Edits to a helical minibinder against a DUF2442 domain-containing protein

Target, a DUF2442 domain-containing protein from Bacteroidota: MKFTETILDDEVKPVKVVKAELLSDFKIFLIFDDSHQQIVDFYDFLRFSKHESTRKFLNPALFQNFSIVNGNLNWNDYEMCFPIWDLYIGNIVK

Starting binder, 78 residues: SKKELLKEILKVIEDGDEEEAFKLKKKLAKLLEKDSSDKSLYRAFRIFLYYVAYVLDLGYEEEYVEKIKEKIKEILND

Co-folded model of the target and the binder:
Amino acid sequence: MKFTETILDDEVKPVKVVKAELLSDFKIFLIFDDSHQQIVDFYDFLRFSKHESTRKFLNPALFQNFSIVNGNLNWNDYEMCFPIWDLYIGNIVK
Amino acid sequence: SKKELLKEILKVIEDGDEEEAFKLKKKLAKLLEKDSSDKSLYRAFRIFLYYVAYVLDLGYEEEYVEKIKEKIKEILND
């Protein structure tokens, strides 16, 4: 994914995650309320992060404890979360 | 209010305070968990998450900070 001005200007439609299933250590399969399906790989985001509150999720035991809260993914009371549209298009930073 | 939250986002970015940015992220996420119907506030939150994730967390280009602030100001002035 590119971090560009285009990403900052994207319109966001209202979607909600209705199912989230861990496929492997850092890959999550998602189903949204419009039946859209996505597989998101979080490994590169985690390993390139400079912040310990994010990097600690490189421990699979911590990463696997995500939940769906009000239609979005949530780790440890919002310690880590992502914009739902980036999950929808599968565009977590590379 | 939305305007106060948008001003808070701008202040945190201008101050460059990482700890306050992560705290504000959590505050905004909790607010939008309860009511995400305000599209402009949600867009501001999404832009702020890009700031936190890419500028602060990943150390990506500070040149985007001014563009990020500009987009937040556009939403504030809507």

The site combines the target's N-terminal stretch (F3, I7, L8), a helix and loop spanning F45 to T54, and the segment from D77 to D86. Binder helix 2 faces target H51, D77 and Y78. Helix 3 crosses the largely nonpolar middle of the site, the loop after it reaches target F45 to K50, and helix 4 lies along the N-terminal stretch. All structures and binding effects described here come from prediction, not laboratory measurement. Edits are always to the binder, and each mutant is built on and compared with the current lead, initially the starting design.

Mutant 1 combines K30->L and E33->H in helix 2 with Y54->H in helix 3, and scores level with the start. L30 gives up a salt bridge to target D77 but still rests on target Y78, while H33 preserves the glutamate's contacts with target V69 and Y78. H54 stays against target F3 and hydrogen bonds to target D86, which binder Y50 releases. These exchanges may roughly cancel.

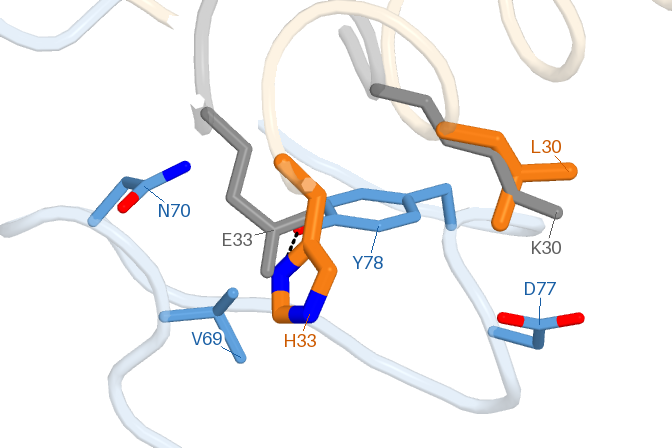
E33->H and K30->L near target V69, D77 and Y78, with old side chains gray, new ones orange and target residues blue. In every panel, a dashed line is a polar contact in that particular model; the text counts only contacts that most of the models share.

Mutant 2, with I47->F in helix 3 and D57->S in the following loop, leaves predicted affinity about the same. Phenylalanine meets target L8 just as isoleucine does. S57 loses the aspartate's hydrogen bonds to target S49 and T54, but touches target F45 and retains the backbone-to-backbone bond with target K50. The aspartate's side-chain bonds appear dispensable here.

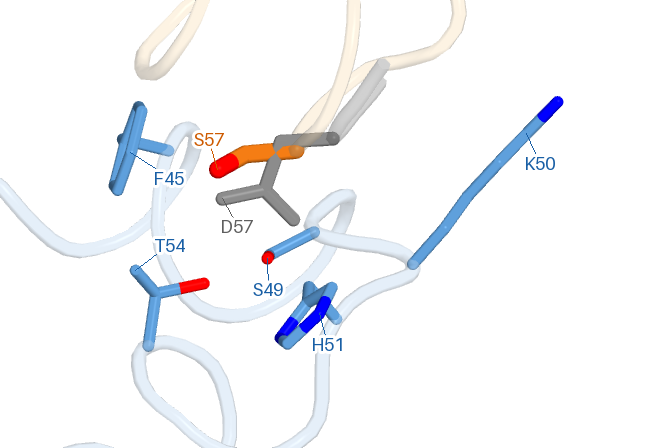
D57->S beside target F45, S49, K50 and T54.

Mutant 3 carries Y54->M, L58->W and, in helix 4, Y64->E, and predicted binding is essentially unchanged. Both replaced tyrosines leave target F3: M54 finds no stable partner and E64 lies against target K2. In the loop, W58 still covers target F45 and F48 but trades target V93 for D44. The larger ring may offset the losses, though it is not tested alone.

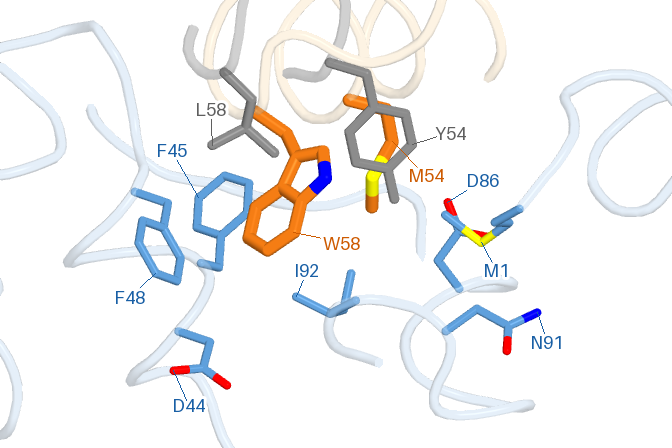
L58->W and Y54->M with target D44, F45, F48 and D86.

Mutant 4 has the single edit A53->W in helix 3 and is predicted to stabilize the complex. Alanine reaches only target F45. Tryptophan extends to target T54 and M80 as well, and hydrogen bonds to the backbone of target C81. It probably fills space that a methyl group leaves empty, with the indole NH finding a polar partner. This mutant becomes the current lead.

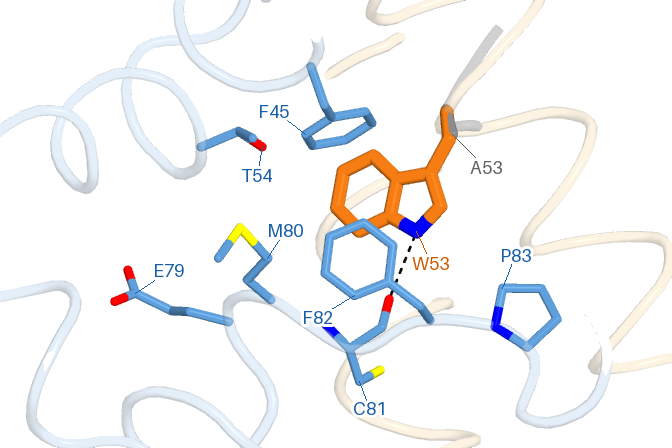
A53->W among target F45, T54, M80 and C81.

Mutant 5 pairs R46->Q in helix 3 with L58->P, and predicted affinity barely moves. R46 only grazes the target, whereas glutamine hydrogen bonds to the backbone of target I84. P58 abandons the leucine's packing on target F45 and F48, and binder D57 loses its backbone bond to target K50. A gain in the helix may be balancing a loss in the loop, and neither edit is kept.

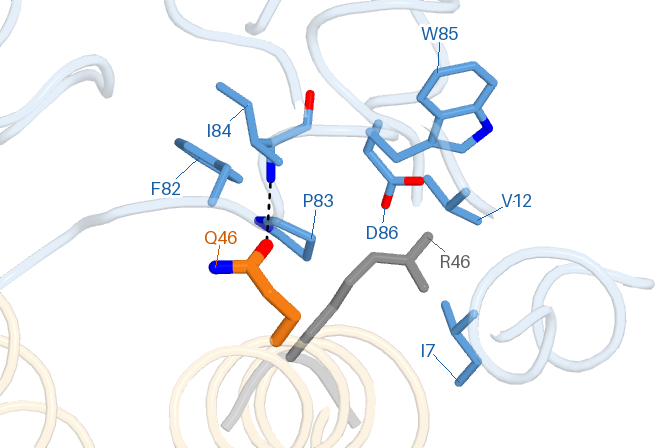
R46->Q near target P83, I84 and W85.

Mutant 6 pairs R46->Q with A29->G in helix 2 and is predicted to bind more tightly. Q46 again bonds to the backbone of target I84 and now also packs against that residue. Where A29 presses on target Y78, G29 forms a backbone hydrogen bond to it, perhaps because removing the methyl lets the tyrosine approach. Either edit could be responsible, and both enter the current lead.

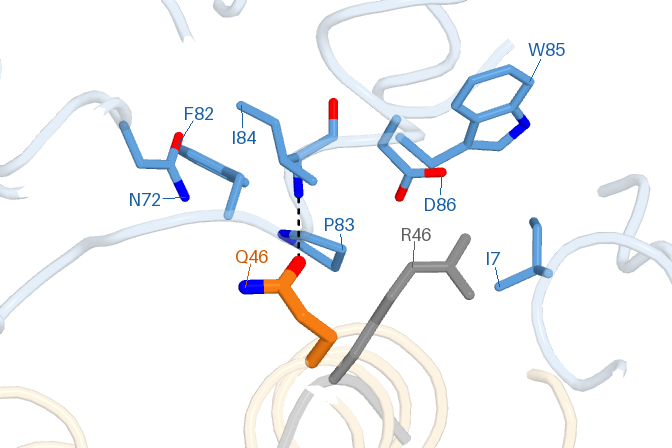
R46->Q alongside target F82, P83 and I84.

Mutant 7, with L49->F in helix 3 and Y64->N, is predicted to destabilize the complex substantially. L49 sits against target C81, F82 and P83, but phenylalanine only brushes P83. N64 loses target F3, and binder K67 and I68 come away from target L8. Since mutant 3 tolerates losing Y64, a poor fit of the rigid ring at 49 is the likelier cause, though unproven.

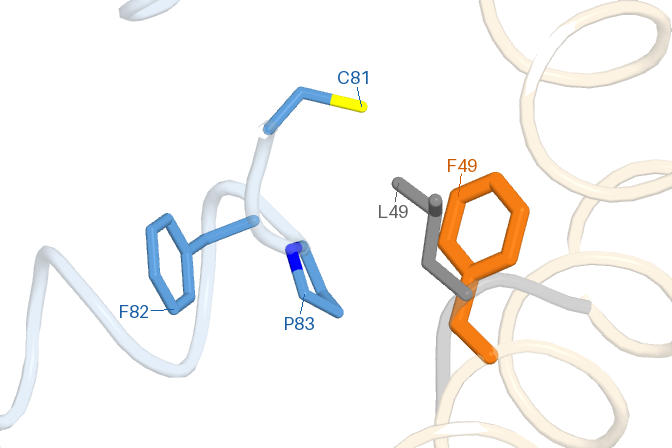
L49->F facing target C81, F82 and P83.

Mutant 8 combines K25->M in helix 2 with the reversion Q46->R, and predicted binding is much weaker. K25 donates hydrogen bonds to the backbone of target Y78 and E79 and lies against target C81. Methionine has no donor group and makes no lasting contact. R46 forfeits the bond to target I84. Losing both attachments to the target backbone plausibly explains the drop, but their shares are unknown.

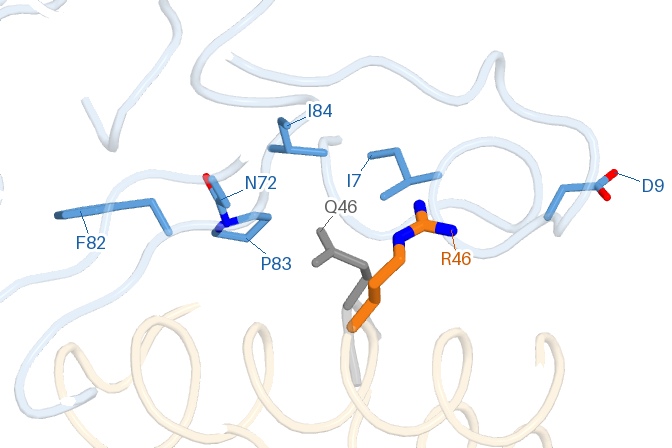
Q46->R near target I7, P83 and I84.

Mutant 9 makes the loop edits D57->R and G59->S, and predicted affinity decreases. D57 is hydrogen bonded to target S49 and the backbone of target K50 and H51. Arginine gives these up to lie on target F45 and S49, bonding to the F45 backbone. S59 makes no stable contact. A positive charge near target K50, or the loss of glycine's flexibility, may be unfavorable.

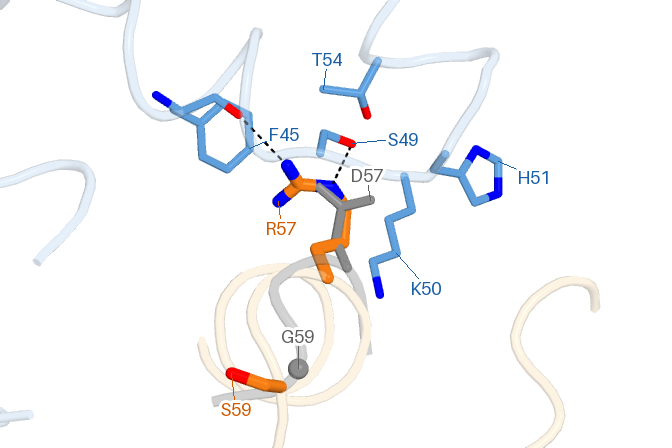
D57->R and G59->S with target F45, S49, K50 and H51.

Mutant 10, carrying E61->L in the loop and I68->Q in helix 4, scores far below the current lead. E61 rests on target F3, while leucine scarcely reaches target M1. I68 packs against target L8, and the polar glutamine does not. Both edits loosen the hold on the target's nonpolar N-terminal residues, which may account for the result.

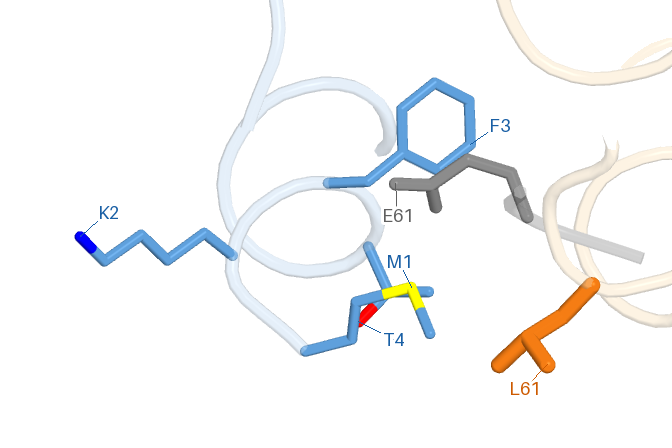
E61->L near target M1 and F3.

Mutant 11 places F45->D and Y54->N in helix 3, with little change in predicted binding. Binder F45 only skims target C81, so little contact is lost there. Y54 hydrogen bonds to target D86 and the backbone of target N91, whereas N54 turns to target K2 and F3, bonding to the F3 backbone. Position 54 seems able to use alternative partners.

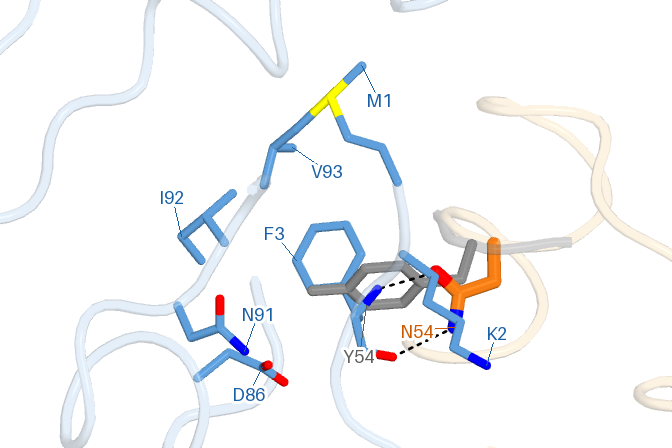
Y54->N with target K2, F3, D86 and N91.

Mutant 12 joins E18->L in helix 2 with D57->M and scores on a par with the current lead. L18 still touches target H51 but cannot hydrogen bond to it, and binder E19 takes over that role. M57 exchanges the aspartate's hydrogen bonds for packing on target F45, S49 and T54. Nonpolar contact may therefore compensate for polar bonds at 57.

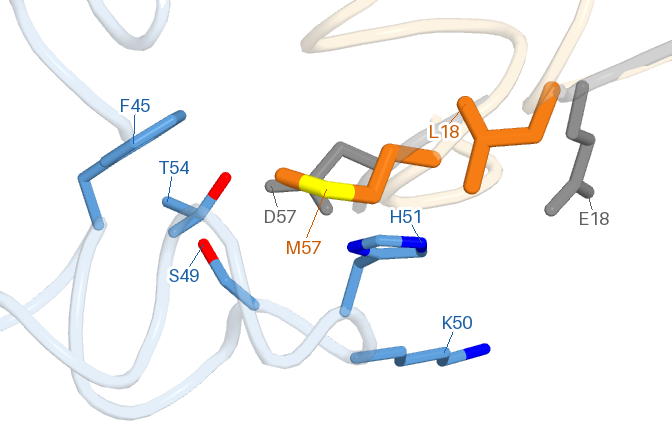
D57->M and E18->L around target F45, S49, H51 and T54.

Mutant 13, with G16->K in the loop before helix 2 and D57->Q, is predicted to bind more weakly. Neither residue at 16 engages the target. Q57 stays on target S49 and H51 and bonds to the backbone of target K50 and H51, though the bond to S49 goes. Binder E18, R43 and K67 also lose contacts. The changes at the edited positions do not clearly explain the decline.

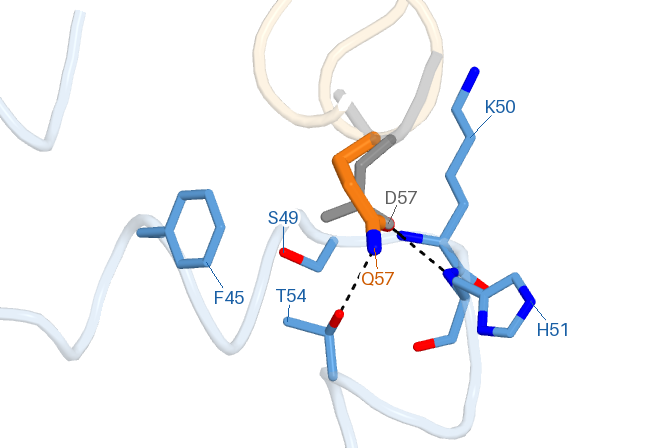
D57->Q next to target S49, K50 and H51.

Mutant 14 has only F22->D in helix 2, and predicted affinity holds steady. The phenylalanine lies against target H51, and the aspartate makes no persistent contact. Because this edit stands alone, it suggests that the ring contributes little.

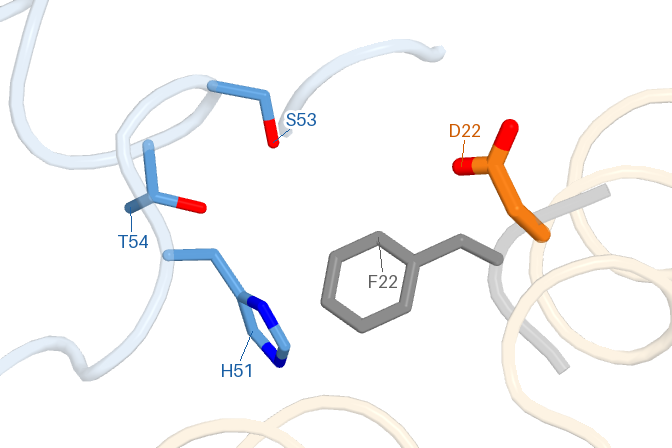
F22->D near target H51, S53 and T54.

Mutant 15 makes the loop edits L56->D and L58->P, and predicted binding is stronger. L56 hardly contacts target K50 and H51, while D56 forms a salt bridge with the target's C-terminal K94. P58 loses the leucine's packing on target F45, F48 and V93. The new charge pair is a plausible source of the gain, although proline may help by reshaping the loop. Both edits join the current lead.

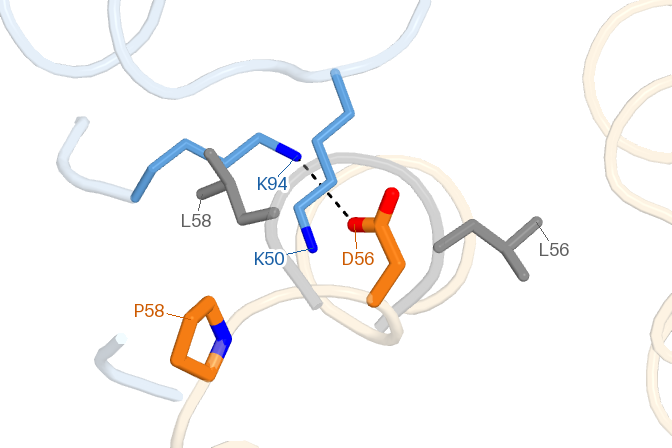
L58->P and L56->D with target K50 and K94, the old binder overlaid on the new pose.

Mutant 16 combines W53->V, D57->L and E61->P, and predicted affinity increases. V53 gives up the tryptophan's reach to target T54, M80 and C81, and packs on target F45 and F82. D57 by now touches only target K94, but L57 nestles among target F3, F45, F48, S49 and V93, much of the surface L58 once covered. P61 adds contact with target F3, and binder Y54 settles on target F3 and P83. The smaller valine may make room for this nonpolar cluster, but no edit is isolated. All three are kept.

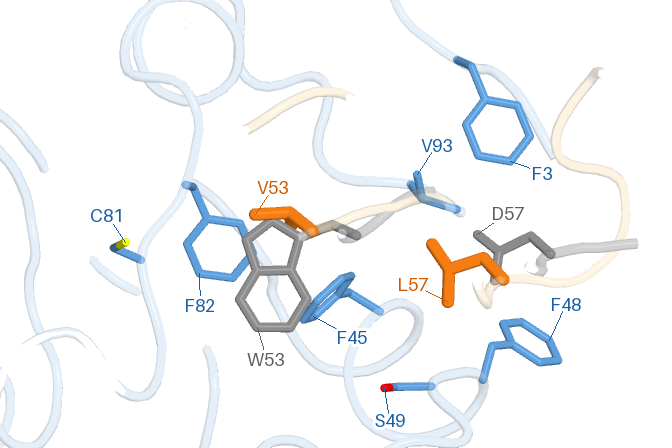
W53->V and D57->L among target F3, F45, F48, F82 and V93.

Mutant 16 is the best design overall and is predicted to bind far more tightly than the start, with a confidently modelled interface. Its net edits are A29->G, R46->Q, A53->V, L56->D, D57->L, L58->P and E61->P.

Final binder: SKKELLKEILKVIEDGDEEEAFKLKKKLGKLLEKDSSDKSLYRAFQIFLYYVVYVDLPGYPEEYVEKIKEKIKEILND

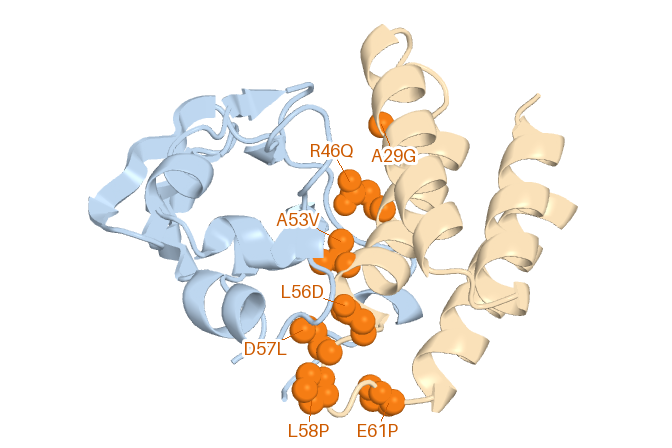
The final complex, with the target pale blue, the binder pale orange and side chains that differ from the start as orange spheres.

The predictions favor a binder that covers the nonpolar patch of target F3, F45, F48, F82 and V93. Binder position 53 does better with tryptophan than alanine, while valine serves when accompanied by L57 and P61. Leucine at 49 suits target P83, and Y50 and Y54 pack nearby while hydrogen bonding to target D86, although 54 tolerates substitution. Around this core, the favored designs bond to the target backbone through K25, Q46 and D56, the last now reaching target K50 and H51 instead of K94. They also place G29 against target Y78 and keep helix 4 on target L8.

Binder positions 18, 22, 30, 33, 45 and 47 accept the changes tried without predicted benefit. The edits to avoid, each judged only as part of a pair, are an aromatic ring at 49, methionine at 25 with arginine at 46, arginine or glutamine at 57, and leucine at 61 with a polar residue at 68.